User: How does this 73-residue minibinder sit on its target, the antitoxin YezG?

Starting design: MTEEELKKILEEVFKDAEPFAEPTPEELAAVEFVYQQFGGNERKLRNLVNKKIEDLEIKYEIQRVIDEFFDVR

Target: MEEKLNEFYKGIAFQVTKMIPEEWDEVKIYGEVNPSAKTIFFYYLPAGVNEPIYSQTIPDKFSISAIDYLEAEDELSFLIEDLWDYTKGNYNEVWNNFTMSISKEGKLLVDFNYDLNEEDNPTKTRIIWAYQHFGLVPTSQYGKDLLDEYLGNNQTSID

Backbone model:
């Protein structure tokens, strides 16, 4: 069973690696699976660069076909859904989202979150996640306000 | 309005979109209109695009303009 899990993890990691058209130091992948919504994205650090790249900007940044990118994203979505199905069917574990981290040395870490994501705002979810995992602060005032709302709640968490 | 009608509005506005160009006022207005038809629900807006827009070039450009509409790129 653990060997099978590692096969899913390696498949997901391989797919994302194919989607990044440059050398990189680190990749982190977010996957959310539930009956009403699916959210998938990743950020990566280009080799020797401290500023992460949001996955949806890859076609623009590298002049890659939008068709090719979306087909690759669909395959990634399928692999993540397969992992979800496998964990539910074989371990009776129903996670709501996960984060996978991949280093250039091949270290792979997976963190499953079983708590329901009560925030049904995809943009806010991505901003908070990117801050938590890369320290990324949005440049727009709207994005900063969304992050500040989250940070203010954590600072006042004794309610 | 029905989801099919909203889909057609997006398709008509984005049918001649230049890849990777700055969003036009018309494109941003179309995204805002559909967003408001869903009562300001971002999840429903994104679900419509992801599930109903079949032309992948148009889909990607709409997704990109939605990201710009929320000003968090």
């Amino acid at each position: 069973m653990e060997e099978k899990l590692n096969e899913f993890y390696k498949g997901i990691a391989f797919q994302v690696t194919k989607m990044i058209p440059e050398e990189w130091d680190e990749v982190k992948i977010y996957g959310e699976v539930n009956p009403s919504a699916k959210t998938i994205f990743f950020y990566y650090l280009p080799a020797g660069v401290n500023e992460p790249i949001y996955s949806q900007t890859i076609p623009d940044k590298f002049s890659i076909s939008a068709i090719d990118y979306l087909e690759a994203e669909d395959e990634l979505s399928f692999l993540i859904e397969d992992l979800w199905d496998y964990t539910k069917g074989n371990y009776n574990e129903v996670w709501n989202n996960f984060t996978m981290s991949i280093s250039k040395e091949g270290k792979l870490l997976v963190d499953f979150n079983y708590d329901l994501n009560e925030e049904d705002n995809p943009t806010k979810t991505r901003i908070i996640w990117a801050y938590q995992h890369f320290g990324l602060v949005p440049t727009s005032q709207y994005g900063k306000d969304l992050l500040d709302e989250y940070l203010g709640n954590n600072q006042t968490s004794i309610d | 309005m029905t989801e099919e009608e909203l889909k057609k509005i997006l398709e008509e506005v984005f049918k001649d979109a230049e890849p990777f160009a700055e969003p036009t006022p018309e494109e941003l207005a179309a995204v805002e209109f559909v967003y408001q038809q869903f009562g300001g629900n971002e999840r429903k807006l994104r679900n419509l695009v992801n599930k109903k827009i079949e032309d992948l070039e148009i889909k990607y450009e709409i997704q990109r303009v939605i990201d710009e509409f929320f000003d968090v790129r």

Model: The binder's helix 3 meets the target's S36, D120, P122 and T123. Helix 4 lies along the target's Q56, P59, A66, I67 and L70, with binder loop residue F20 alongside, and the tail reaches the target's S140. Structures and outcomes alike are computed, and none has been confirmed by experiment.

User: What happens with E42→W, L56→W and Y60→L?

Model: Originally, E42 hydrogen-bonds to target T123, L56 rests on target I67 and L70, and Y60 covers target P59, A66 and L70. The mutant is a far poorer predicted binder and cannot be placed reliably. Lost hydrogen bonds or crowding by the tryptophans could contribute.

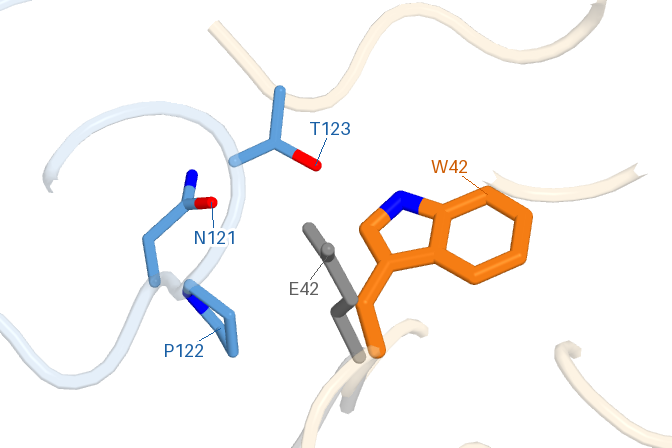
E42→W overlaid on the earlier pose, with the old side chain gray, the new one orange, and target N121, P122 and T123 blue. Only one of the repeated predictions is pictured each time, with dashes for its possible hydrogen bonds; some don't hold up in repeat predictions, and the text doesn't count them.

User: And D67→S alone?

Model: D67, in helix 4, only grazes target Y54 and Q56. Predicted binding is much weaker, with no dependable binding geometry. Such faint contacts do not explain the loss.

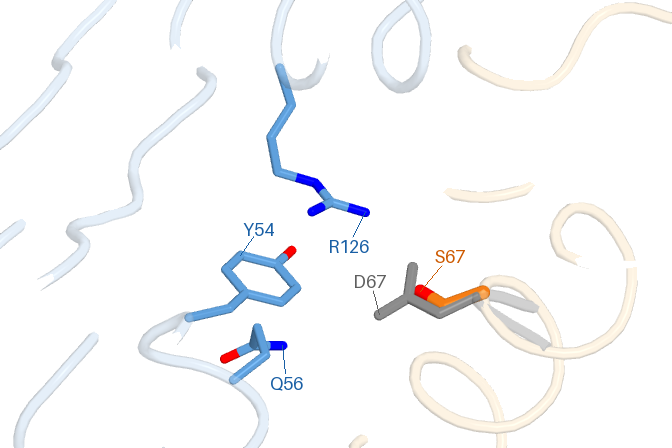
D67→S overlaid on the earlier pose, near target Y54, Q56 and R126.

User: What about R43→K, N47→Y and D67→I?

Model: R43 forms salt bridges with target E32 and D120, N47 hydrogen-bonds to the target's S36 backbone, and D67 is peripheral. Together the mutations are predicted to be very harmful, leaving the placement uncertain. Lysine may not reproduce arginine's branched hydrogen bonding, though changing D67 might suffice.

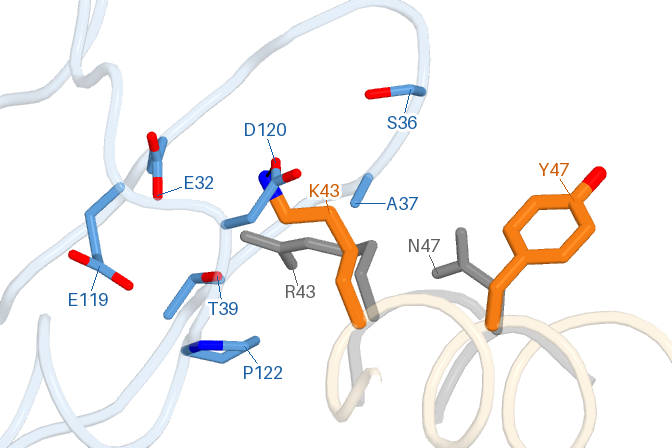
R43→K and N47→Y with target E32, S36, T39 and D120.

User: How about F20→I, E57→K and Q63→R?

Model: F20 leans on target P59 and D60, E57 touches target I67, and Q63 hydrogen-bonds to target Q56. This is a poorer predicted binder. R63 adds a salt bridge to target E73, but I20 and K57 hardly reach the surface, so lost packing may outweigh it.

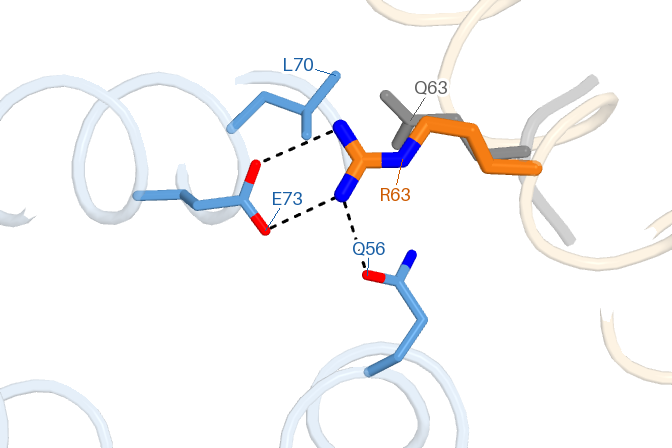
Q63→R with target Q56, L70 and E73.

User: What do R43→I and V72→I do?

Model: Besides its salt bridges, R43 hydrogen-bonds to target T39, while V72 in the tail touches target T123 and I127. Predicted binding is far weaker, and no clear arrangement emerges. Removing a positive charge beside target acids is the likelier cause, though it is not isolated.

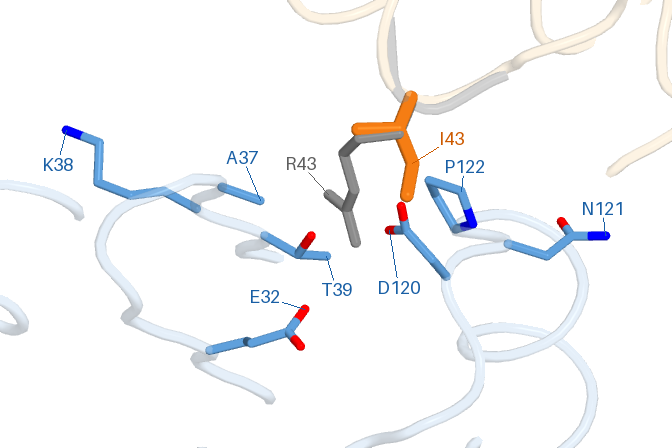
R43→I overlaid on the earlier pose, near target E32, T39 and D120.

User: And F20→D with D71→A?

Model: F20 lies against target P59 and D60, and D71's backbone hydrogen-bonds to target S140. The pair makes a much poorer predicted binder, without a trustworthy fit. Aspartate at 20 plausibly sacrifices ring packing while repelling target D60.

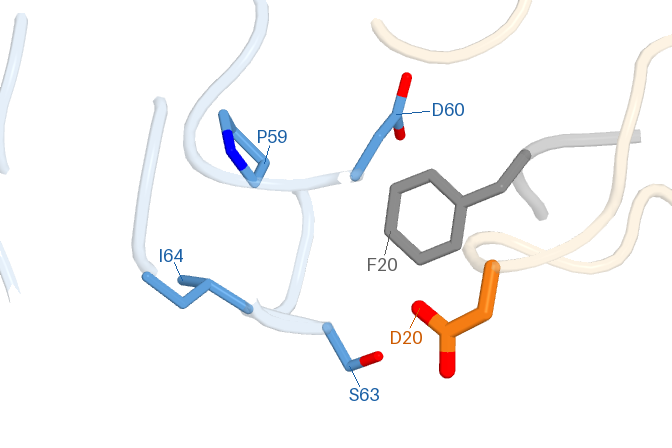
F20→D with target P59, D60, S63 and I64.

User: What about E42→L and D71→L?

Model: E42 hydrogen-bonds to both backbone and side chain of target T123, and D71 meets target S140. These are predicted to be very harmful, and the complex is poorly defined. Leucine cannot make glutamate's hydrogen bonds, which may be part of the reason.

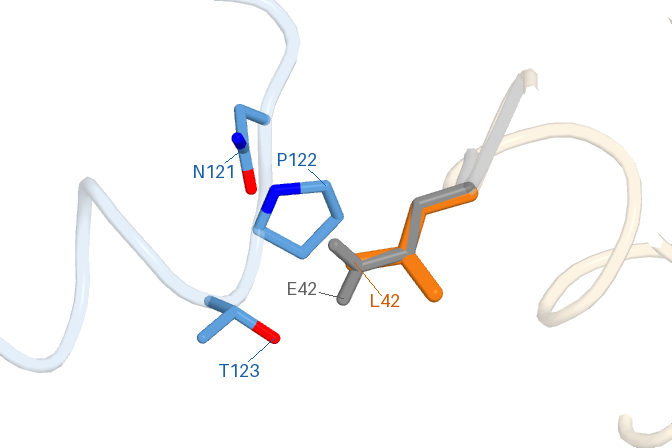
E42→L overlaid on the earlier pose, near target N121, P122 and T123.

User: How do N47→T, Y60→F and V72→G fare?

Model: N47 and Y60 hydrogen-bond to the target backbone at S36 and Q56 respectively, and V72 touches target T123 and I127. Predicted binding is about unchanged, and the mutations are not kept. F60 sits against target P59, A66, Y69 and L70, T47 and G72 make little contact, and R43 gains a bond to target E119's backbone. The ring at 60 seems to matter more than its hydroxyl.

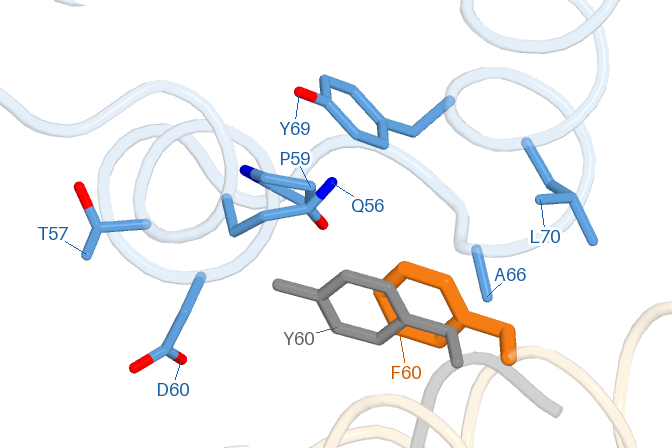
Y60→F with target Q56, P59, A66, Y69 and L70.

User: What does E42→F do alone?

Model: E42 nestles against target P122 and bonds to T123. The mutant is a far poorer predicted binder with no settled position. Glutamate probably suits this helix start on the target, where an exposed backbone amide needs an acceptor that phenylalanine lacks.

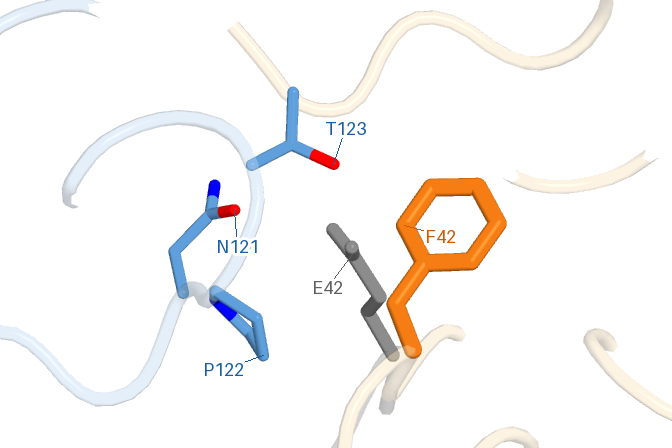
E42→F overlaid on the earlier pose, near target N121, P122 and T123.

User: And Y60→N?

Model: Y60 spans target P59, A66 and L70. Predicted binding becomes much weaker, and the new contacts cannot be read reliably. Asparagine is probably too small and polar for this hydrophobic patch.

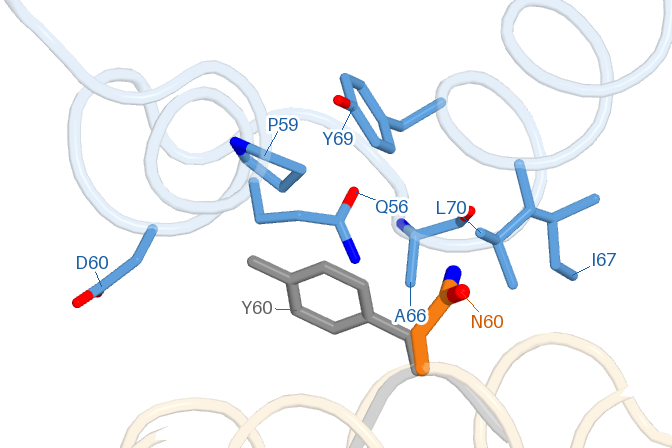
Y60→N overlaid on the earlier pose, near target P59, A66 and L70.

User: What about Q63→R by itself?

Model: Q63, in helix 4, hydrogen-bonds to target Q56. The mutation is predicted to be helpful, and this mutant replaces the start as the working design. R63 trades that bond for a salt bridge with target E73, likely a good charge match. This points to F20→I, E57→K or both as the problem in the earlier combination.

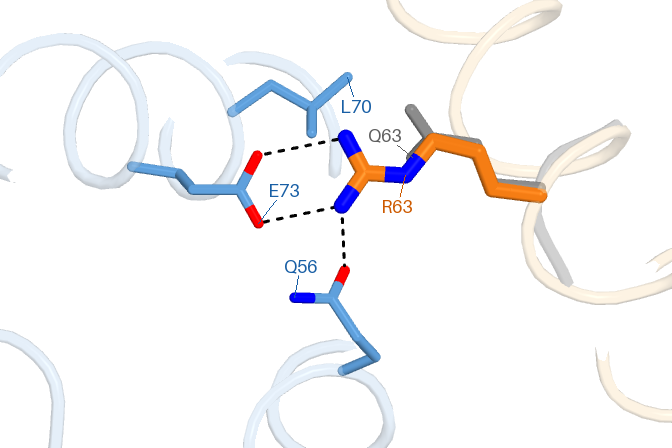
Q63→R beside target Q56, L70 and E73.

User: On that background, what does Y60→H do?

Model: Y60 still covers the hydrophobic patch and bonds to target Q56's backbone. The result is a much poorer predicted binder whose placement is unclear. A ring alone appears insufficient, since histidine is smaller and more polar than phenylalanine or tyrosine.

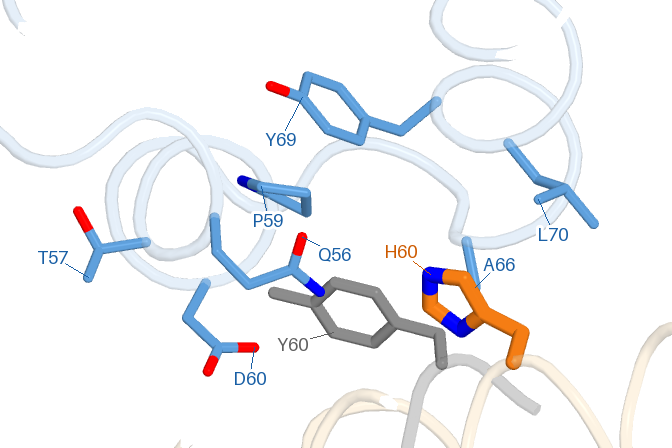
Y60→H with target Q56, P59, A66 and L70.

User: How about E42→S, R46→L and N47→W?

Model: These helix 3 residues contact target T123, P122 and S36 respectively. Predicted binding is far weaker. S42 bonds to target N121 instead, L46 stays against target P122, W47 only brushes target S36, and R43 loses its bond to target T39. The disrupted hydrogen bonds probably outweigh gains elsewhere, including a salt bridge from D67 to target R126.

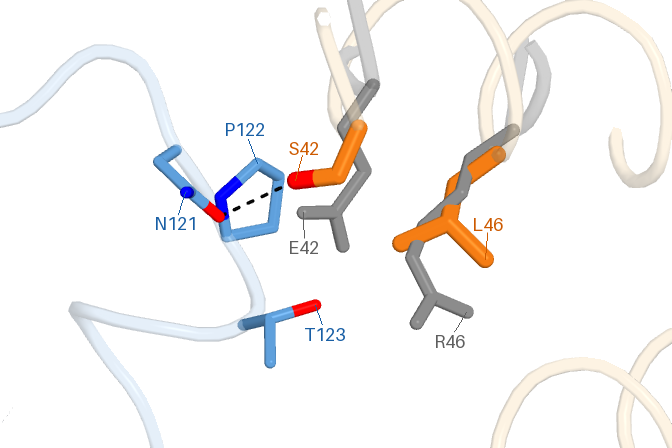
E42→S and R46→L with target N121, P122 and T123.

User: What happens with F20→Y, E57→Q and R64→K?

Model: F20 touches target P59 and D60, E57 touches target I67, and R64 in helix 4 has no consistent partner. This is a better predicted binder and becomes the working design. Y20 hydrogen-bonds to the target backbone at S63 and I64, K64 forms a salt bridge with target D60, and Q57 makes scant contact. The new bonds could help, as could shedding negative charge near an acidic surface.

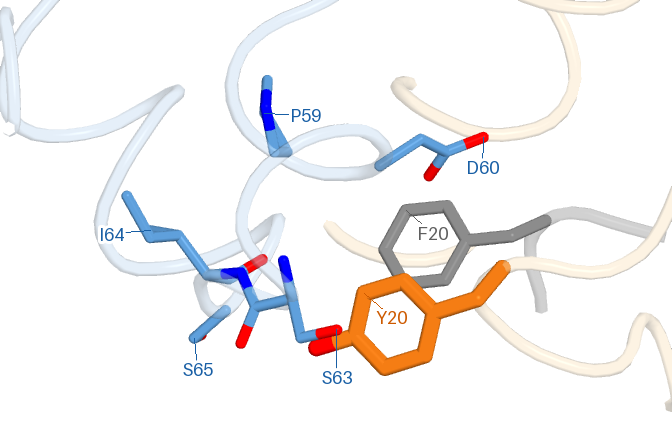
F20→Y with target P59, D60, S63 and I64.

User: And L56→K with V65→A?

Model: In helix 4, L56 rests on target I67 and L70, while V65 makes no lasting target contact. Predicted binding is stronger, so both join the working design. K56 keeps that packing, extends it to target E71 and pairs with target D74, and Y20 picks up target P59. A65 stays off the interface, so lysine's long, charge-tipped chain is the likelier contributor, though it is not tested alone.

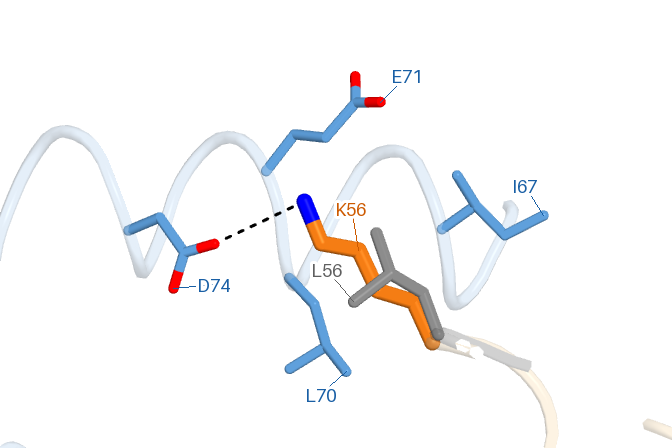
L56→K with target I67, L70, E71 and D74.

User: What about Y20→N, Q57→L and K64→N?

Model: Y20 lies against target P59, D60, S63 and I64, Q57 skims target A66 and I67, and K64 pairs with target D60. The set is predicted to be very harmful. N20 makes just a backbone hydrogen bond to target D60, L57 remains marginal, and N64 hydrogen-bonds to target Q56 and D60. These bonds apparently cannot replace the ring and the salt bridge.

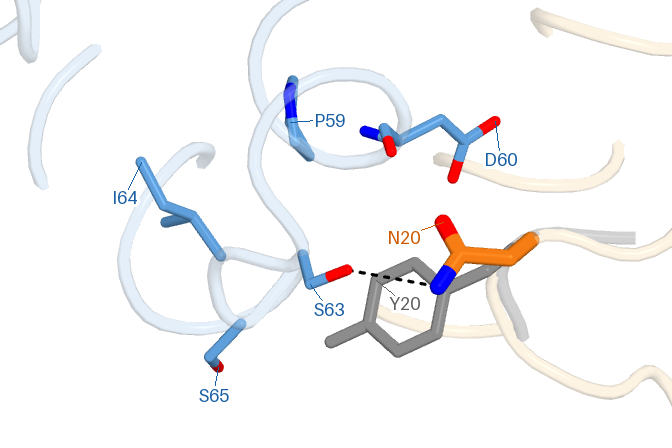
Y20→N with target P59, D60, S63 and I64.

User: What does K51→Y do?

Model: K51, in helix 3, only just reaches target S36. The mutation is predicted to be harmless but brings no clear gain, so it is not kept. Y51 hydrogen-bonds to target K38's backbone, perhaps too peripheral a contact to matter.

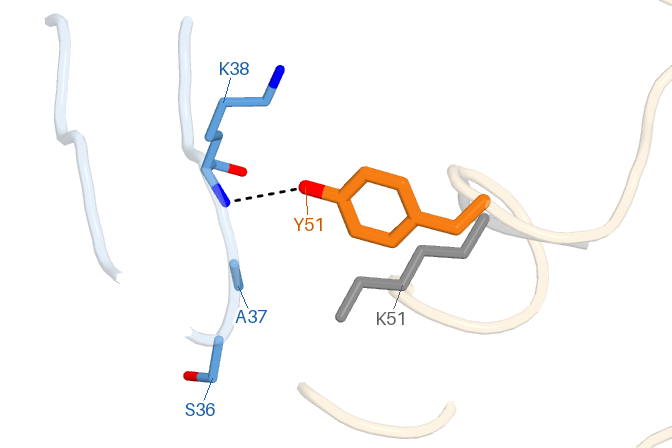
K51→Y with target S36, A37 and K38.

User: How about R46→K, N47→S and R63→H?

Model: R46 touches target P122 and bonds to T123, N47 grazes target S36, and R63 pairs with target E73. Predicted binding stays about level, and the working design stands. K46 keeps only the packing and H63 loses the salt bridge, but S47 bonds to target S36's backbone, and K51 and R73 gain contacts with target S36 and T57. The gains may offset the losses.

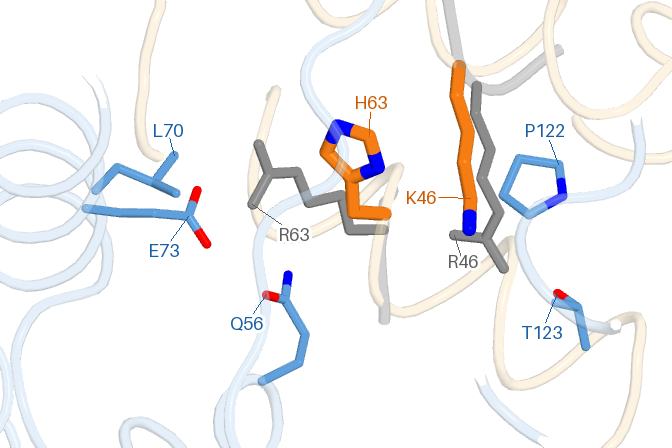
R46→K and R63→H with target Q56, E73, P122 and T123.

User: And V13→T, Y20→F and V72→K?

Model: V13, in helix 1, has no regular target partner, Y20 bonds to the target backbone at S63 and I64, and V72 contacts target T123 and R126. The mutant is a comparable predicted binder and is not carried forward. F20 preserves the packing without the hydrogen bonds, suggesting that the ring matters most. T13 and K72 lack stable contacts and D71 releases target S140, while N41 and R73 gain bonds to target D120 and Y142, possibly compensating.

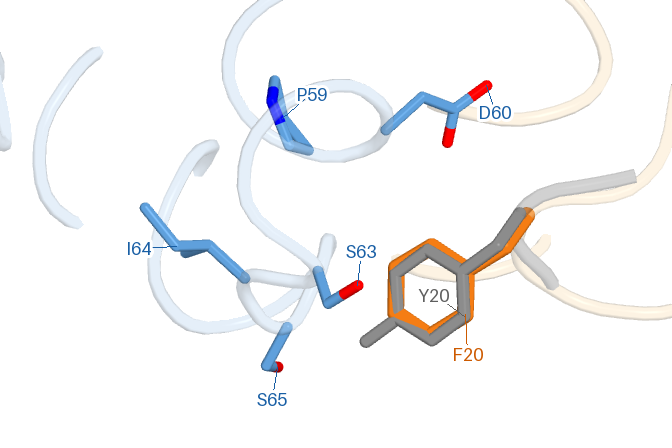
Y20→F with target P59, D60, S63 and I64.

User: Which design comes out best overall?

Model: The working design carrying F20→Y, L56→K, E57→Q, Q63→R, R64→K and V65→A is a far better predicted binder than the start, and its interface is modelled with confidence.

Final design: MTEEELKKILEEVFKDAEPYAEPTPEELAAVEFVYQQFGGNERKLRNLVNKKIEDKQIKYEIRKAIDEFFDVR

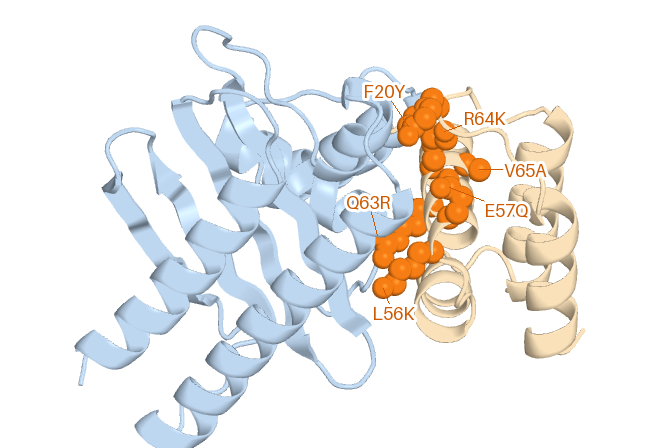
The final complex, with the target pale blue, the binder pale orange and side chains that differ from the start as orange spheres.

User: So what does this target want from a binder?

Model: The predictions favor tyrosine or phenylalanine at binder positions 20 and 60, covering the surface around target P59. In helix 3, they favor E42 bonding to target T123 and, on evidence from combined mutations only, R43 beside target D120. Along helix 4, they favor long, positive side chains, with K56, R63 and K64 facing target D74, E73 and D60 respectively.

Binder positions 47, 51 and 72 look more tolerant, and even R63 can be replaced in one combination. The predictions argue against hydrophobic residues at 42, smaller or more polar replacements for either ring, and changing D67, whose faint contacts understate its predicted importance.